Client: The target is the FKBP-type PPIase domain of Helicobacter hepaticus trigger factor: DDTAQIDFEGFVDGKAFEGGKGENFNLAIGSNQFIPGFEDALIGMKNGEKRTIKVTFPEQYQAKHLAGKEASFDVTLHKILQKELP

The starting binder is an antibody Fv: VH: EVQLVESGAEVKKPGASVKVSCKASGYTFTDHFIHWVRQAPGQRLEWMGWILPYSGDTKYSQKFQDRVTITRDTSASTAYMELSSLRSEDTAIYYCARPPDIDPSEILRIYEGILAYWGQGTLVTVSS VL: QSALTQPASVSGSPGQSITISCTGTSSDIGKYNQVSWFQQHPGKAPKLMLYDVSKRPSGVSSRFSGSKSGNTASLTISGLQAEDEADYYCSSPASITTLVFGGGTKLTVL

Modelled complex:
């Protein structure tokens, strides 16, 4: 239920790809809005930590050029924002 | 203008098969999943499955997997749904539907579960 | 496999606000932030009104809003109008490759 504020930049076969970079992005943890494995690879990160993670795009994916490909992401975690109650 | 135009109404007898077509226009057919959803009279929507046109890969709901086959013809920009061993409870309107356009800034998100564009529906009536 | 639970009907008067609930499980609504809502008038195909819980497609009135808490999503329609009278369905992924719909709610505007 927490939100991670992150920077990320993704690479497939060593090349950055369109849409693979984000800055100050607020990712809702547990939402599963990003490709499988992305959120799980952030587990245990501390504020300010940088991590290179590897995730694989689904084999059946709308972006044909990414389908089934392993990507590496350079991620910086700025902070964890706890979801505010109404 | 994204359009999904389905084939005309059909009347079938129990035990037969029906094949409904969904012709796409206004976009590159191979770029988007095509989903099939049905609705029996006065009943809820039921998801049947999807096809990914560039590969031909499919996924079927557990309820229909033994009787449904979803295919496509990329040269005709058309998807097909075939339902076999028809029963009276298969009387329904059958819709095709497509996800929204891919936003490059959201390429990491999975888009396949959002049904933004719908065909007009095809009534299939199963009666003896 | 299992349907999402919606009330069978709700009603309201012109100008009022109403809320339609959609309750699932930790395996669908509770897991994914991709709840969609559809409006369906008699004899017409469904029309997408909200996606990703609360996002409106272009052309959908700001009177339609959405939220989610735990396993329950909600569609709120403010400033009810006669043309809002329709059936409303929610949907959610049931896995990364499958979908499930709610049973539908008939909205009557009195």

What does the site look like?

Consultant: All the structures and binding changes here are computed predictions, not measurements. H: and L: mark the antibody's heavy and light chains, each numbered sequentially, and unprefixed residues are the target's.

CDR-H3 places H:Leu108 among a cluster of target phenylalanines, with H:Ile107 alongside. CDR-H1 and CDR-H2 meet the stretch from Gln60 to Lys64, while the light chain meets Ser31, Asn32 and Pro36.

Client: Trial 1 combines H:Leu108Tyr and H:Tyr111Leu in CDR-H3. The original leucine contacts Phe8, Phe17, Phe34, Phe57 and Phe73, and the original tyrosine grazes Gln62. What happens?

Consultant: Predicted binding is essentially unchanged, so the start remains the running best. H:Tyr108 keeps only Phe8 and Phe34 from the cluster, but its backbone retains a hydrogen bond to Ile35 and adds one to Tyr61, which may compensate. H:Leu111 makes no lasting contact.

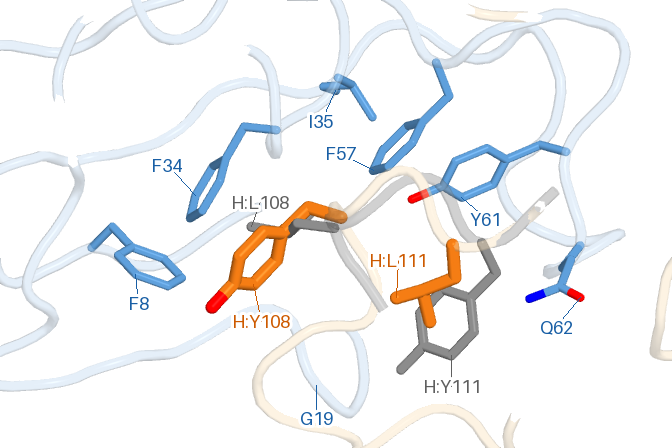
H:Leu108Tyr and H:Tyr111Leu near Phe8, Phe34 and Gln62, with old side chains gray, new ones orange and target residues blue. In every panel, a dashed line is a polar contact in that particular model; a bond that most other predictions lack is treated as absent in the text.

Client: Trial 2 pairs H:Leu108Ile, in that cluster, with H:Tyr54Glu in CDR-H2, where the tyrosine lies against Lys64 and hydrogen-bonds to the Tyr61 backbone.

Consultant: The calculation disfavors the pair. It yields no reliable placement of the antibody, so contacts cannot explain the loss or assign it to either mutation.

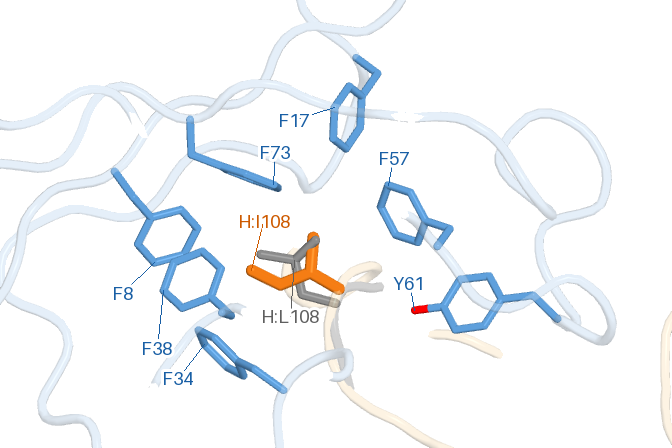
H:Leu108Ile with Phe8, Phe17, Phe34, Phe57 and Phe73.

Client: Trial 3 makes H:Arg109Lys and H:Tyr111Arg. The original arginine rests on Phe34 and bonds to Tyr61 through its backbone, while the tyrosine just reaches Gln62.

Consultant: This is a large predicted gain, and both mutations enter the running best. H:Lys109 keeps those contacts, adding Gln33 and a backbone hydrogen bond to Gln62. L:Gln34 gains a bond to the Asn32 backbone, and H:Arg111 only brushes Gln62. The lysine may fit this surface better, but neither mutation is tested alone.

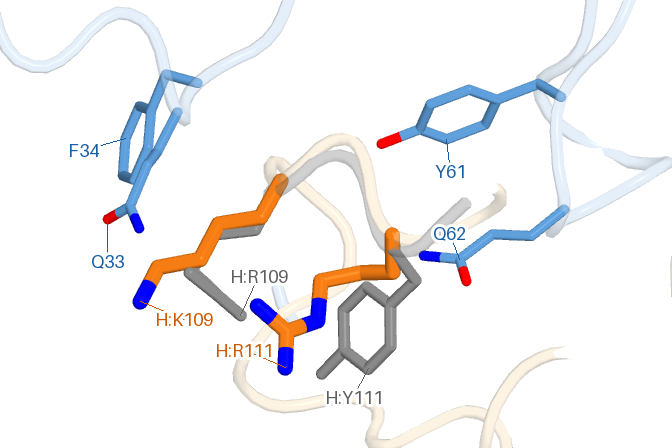
H:Arg109Lys and H:Tyr111Arg with Gln33, Phe34, Tyr61 and Gln62.

Client: Trial 4 tries H:Phe33Thr and H:Lys109Gln. The CDR-H1 phenylalanine lies against Gln60 and Tyr61, the lysine against Gln33 and Phe34.

Consultant: Predicted binding is reduced. H:Gln109 preserves the lysine's contacts, but H:Thr33 has no stable hold on the target, and the hydrogen bonds from H:Asp57 to Gln60 and L:Gln34 to Asn32 disappear. Losing the ring is a plausible cause, though the lost charge may also matter.

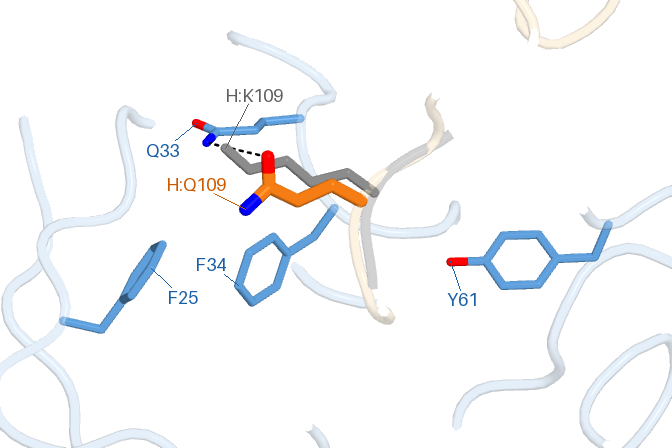
H:Lys109Gln with Gln33, Phe34 and Tyr61.

Client: Trial 5 is H:Tyr54Lys alone, replacing the ring that touches Lys64 and bonds to Tyr61.

Consultant: It is predicted to diminish binding. The new lysine still touches Lys64 but loses the hydrogen bond. Trading an aromatic surface for a positive charge beside another positive charge probably accounts for the cost.

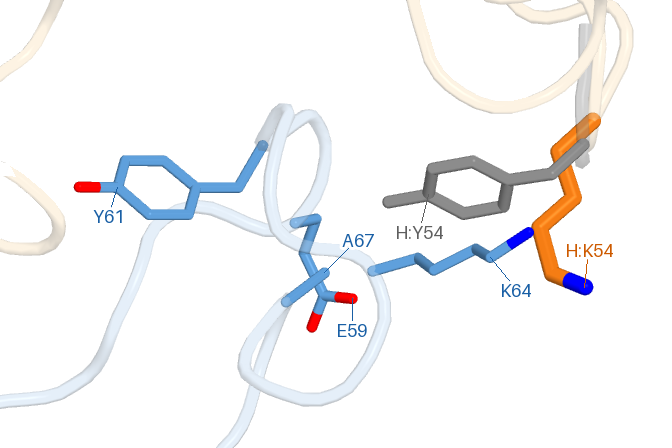
H:Tyr54Lys with Tyr61 and Lys64.

Client: What about trial 6, H:Thr30His? That CDR-H1 threonine makes only glancing contact with Lys64.

Consultant: The calculation shows no real preference, and the running best stays. The histidine finds no consistent partner, suggesting that this peripheral position contributes little.

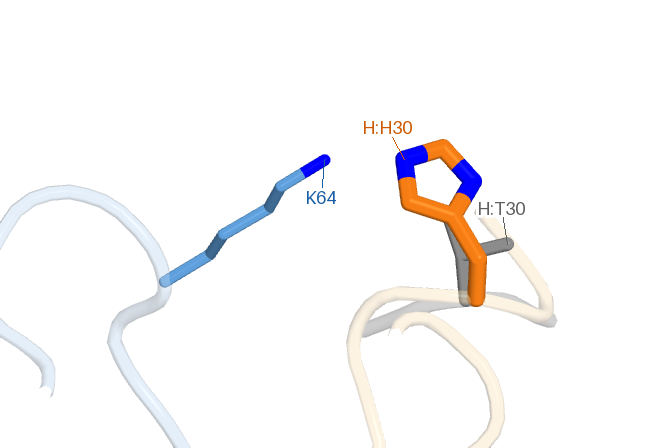
H:Thr30His with Lys64.

Client: Trial 7 is H:Leu108Val, changing only the leucine within the phenylalanine cluster.

Consultant: The predicted loss is large. Valine keeps the backbone bond to Ile35 but no longer reaches Phe17 or Phe57. The tyrosine variant also loses those contacts without an overall penalty, so the likelier problem is that a short side chain, branched near the backbone, leaves this hydrophobic pocket underfilled.

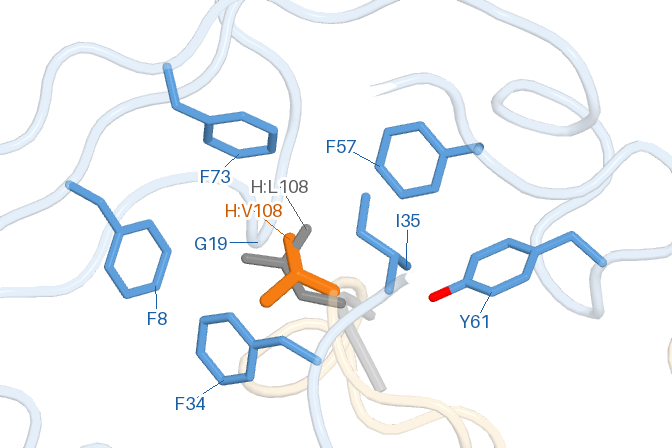
H:Leu108Val with Phe8, Phe34, Phe57 and Phe73.

Client: Trial 8 is H:Glu112Gln in CDR-H3, where the glutamate skims Gln60.

Consultant: The calculation favors it, and it joins H:Arg109Lys and H:Tyr111Arg in the running best. The glutamine hydrogen-bonds to the Gln60 backbone. Its amide can donate a hydrogen to a carbonyl oxygen, which a charged glutamate cannot, and that probably explains the gain. Elsewhere, H:Ile107 picks up Leu66 and L:Gln34 releases Asn32.

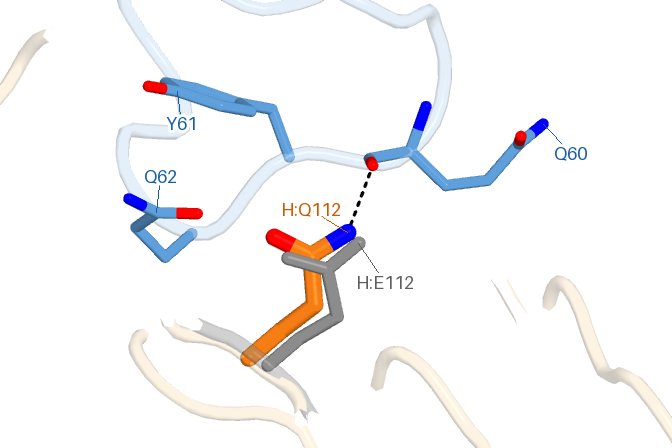
H:Glu112Gln with Gln60, Tyr61 and Gln62.

Client: Trial 9 combines H:Ile102Thr and L:Tyr32Arg. The CDR-H3 isoleucine contacts Gln62, and the CDR-L1 tyrosine contacts Asn32.

Consultant: Predicted binding stays about level, and neither is kept. The threonine only grazes Gln62, as the arginine does Ser31 and Asn32, so the original contacts seem fairly dispensable.

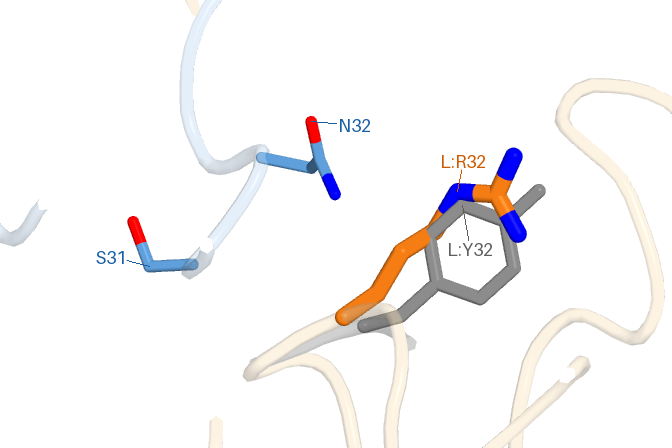
L:Tyr32Arg with Ser31 and Asn32.

Client: Trial 10 makes H:Phe33Leu and H:Pro104Ile. The phenylalanine now spans Gln60, Tyr61 and Gln62, and the CDR-H3 proline touches Glu18.

Consultant: Predicted binding is sharply reduced. H:Ile104 still meets Glu18, but H:Leu33 keeps only Gln62. H:Asp57 loses its bond to Gln60 and H:Ile107 leaves Phe17, although H:Gln112 gains a bond to Gln62. Leucine may be a poor substitute for a flat ring, or removing the proline may loosen CDR-H3.

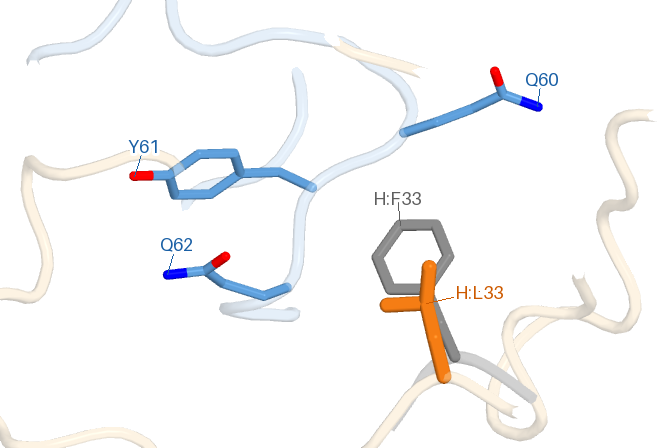
H:Phe33Leu with Gln60, Tyr61 and Gln62.

Client: Trial 11 applies H:Tyr54Lys to the current running best, where the tyrosine still engages Tyr61 and Lys64.

Consultant: Again there is a predicted loss. The lysine touches Lys64 without bonding to Tyr61. A salt bridge appears between H:Asp31 and Lys64, but apparently cannot make up for the tyrosine.

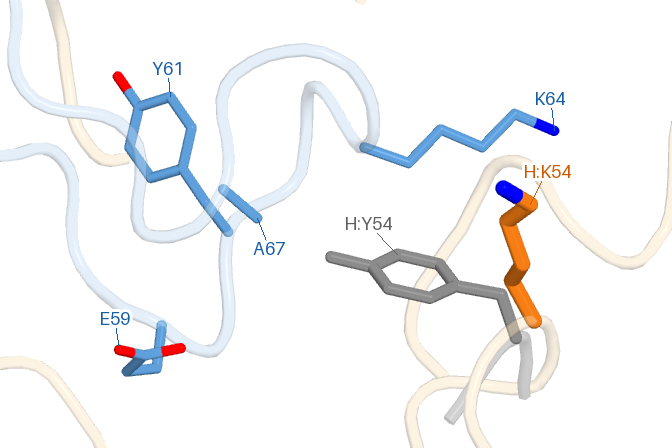
H:Tyr54Lys with Glu59, Tyr61 and Lys64.

Client: Trial 12 pairs H:Phe33Ser with H:Lys109Phe, replacing the ring along Gln60 to Gln62 and the lysine beside Gln33 and Phe34.

Consultant: Together they are predicted to diminish binding. H:Phe109 adds contact with Phe25 but loses the backbone bond to Gln62. H:Ser33 has no steady partner, and the bond from H:Asp57 to Gln60 goes again. New polar contacts to Lys64 and Gln62 elsewhere seem insufficient, though either mutation could be responsible.

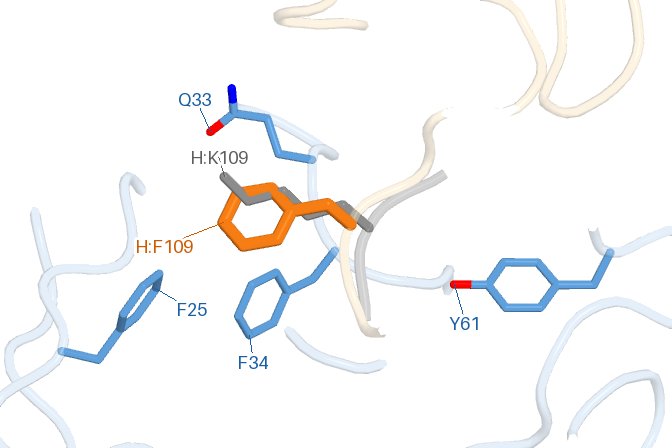
H:Lys109Phe with Phe25, Gln33 and Phe34.

Client: Trial 13 is H:Tyr54Trp, another replacement for the tyrosine at Tyr61 and Lys64.

Consultant: Predicted binding is about the same, so tyrosine stays. Tryptophan gives up the hydrogen bond but lies against both Lys64 and Ala67. Set beside the lysine results, this suggests that a broad aromatic face can do without that bond.

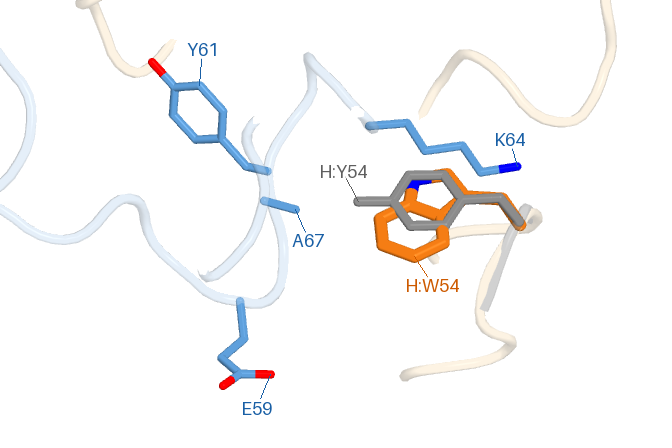
H:Tyr54Trp with Tyr61, Lys64 and Ala67.

Client: Trial 14 brings H:Asp31Ser and H:Leu52Phe. The CDR-H1 aspartate scarcely reaches Gln62, and the CDR-H2 leucine sits against Gln60.

Consultant: The calculation strongly disfavors them. H:Phe52 contacts Lys64 instead of Gln60, H:Tyr54 loses its bond to Tyr61, and H:Ser31 only skims Gln62 and Lys64. The bulkier ring may disturb how CDR-H2 sits, but the serine's share is unknown.

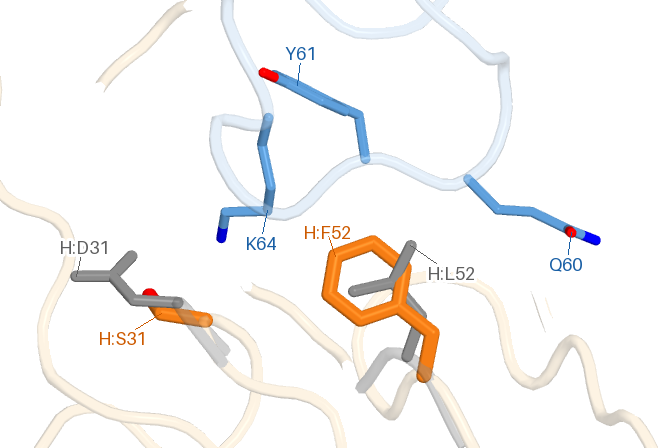
H:Leu52Phe and H:Asp31Ser with Gln60, Tyr61 and Lys64.

Client: Trial 15 makes H:Ile107Phe and H:Ile110Thr in CDR-H3. The first isoleucine contacts Phe17, Gly19, Ala63 and Leu66, and the second Ile35, Pro58 and Tyr61.

Consultant: A large predicted loss follows. H:Phe107 leaves Phe17 and Gly19 and picks up His65, H:Thr110 makes only faint contacts, and H:Gln112 loses its bond to Gln60. A different shape at one position and a smaller, polar side chain at the other probably disrupt the hydrophobic fit, in unknown proportions.

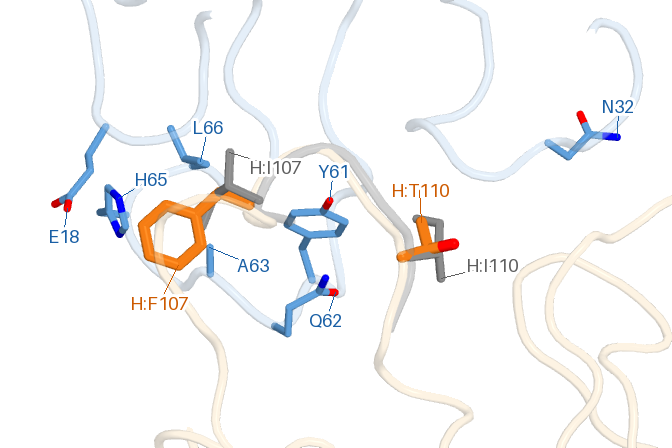
H:Ile107Phe and H:Ile110Thr with Tyr61, Ala63, His65 and Leu66.

Client: Trial 16 is H:Asp31Tyr, at the aspartate that lightly touches Gln62.

Consultant: Predicted binding is reduced. The tyrosine touches Gln62 just as lightly, so the contacts do not explain this result.

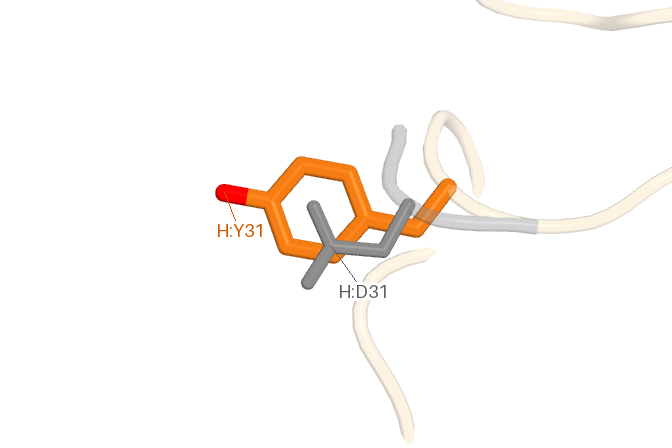
H:Asp31Tyr, with no target residue close enough to be drawn.

Client: Trial 17 combines H:Asp31Glu, at that same position near Gln62, with H:Phe33Asp, at the ring spanning Gln60 to Gln62.

Consultant: These are predicted to diminish binding greatly. Both new residues merely brush Gln62. H:Asp57 and H:Gln112 lose their bonds to Gln60, and H:Ile110 leaves Tyr61. A small charged group probably cannot support this target loop as the ring does, though the glutamate may contribute.

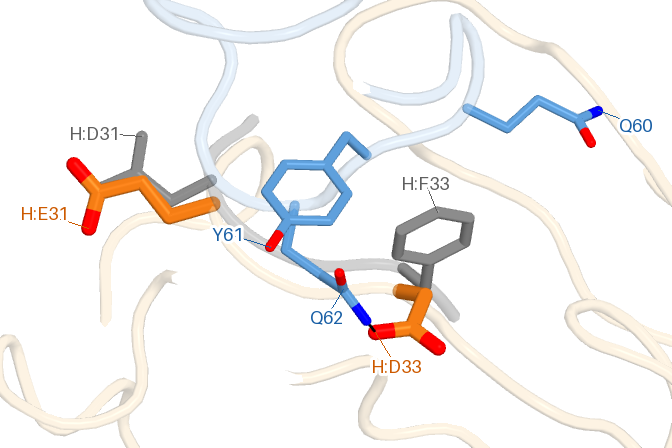
H:Phe33Asp and H:Asp31Glu with Gln60, Tyr61 and Gln62.

Client: Which design is best overall?

Consultant: The one from trial 8, carrying H:Arg109Lys, H:Tyr111Arg and H:Glu112Gln. Its predicted binding is greatly improved over the start, and its interface is modelled with confidence. Its sequence is: VH: EVQLVESGAEVKKPGASVKVSCKASGYTFTDHFIHWVRQAPGQRLEWMGWILPYSGDTKYSQKFQDRVTITRDTSASTAYMELSSLRSEDTAIYYCARPPDIDPSEILKIRQGILAYWGQGTLVTVSS VL: QSALTQPASVSGSPGQSITISCTGTSSDIGKYNQVSWFQQHPGKAPKLMLYDVSKRPSGVSSRFSGSKSGNTASLTISGLQAEDEADYYCSSPASITTLVFGGGTKLTVL

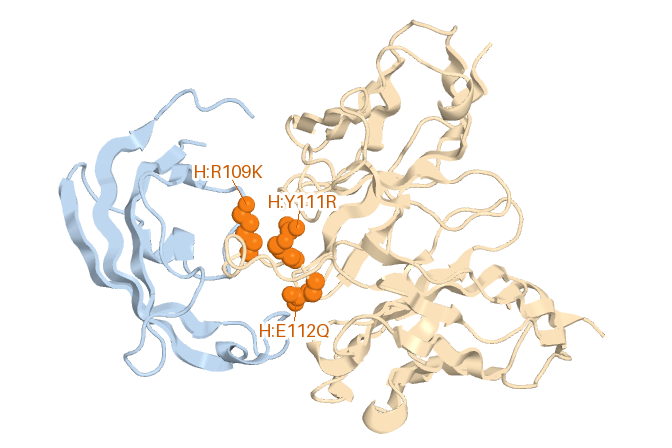
The whole final complex, with the target pale blue, the binder pale orange and the side chains that differ from the start as orange spheres.

Client: What does this target want from a binder?

Consultant: The predictions favor a hydrophobic CDR-H3 core, with H:Leu108 filling the phenylalanine cluster and H:Ile107 and H:Ile110 nearby. They also favor H:Lys109 together with H:Arg111, and a neutral hydrogen-bond donor, H:Gln112, facing the Gln60 backbone. Along Gln60 to Lys64, they prefer tyrosine or tryptophan at H:54. Keeping H:Phe33 and H:Leu52 looks advisable too, although, like the two isoleucines, they change only in paired mutations. Every variant lacking H:Phe33 also loses the hydrogen bond from H:Asp57 to Gln60.

The clearest things to avoid, by these predictions, are valine at H:108, lysine at H:54 beside Lys64, and tyrosine at H:31. Positions H:30, H:102 and L:32 appear more tolerant, though the mutations tried there bring no predicted gain.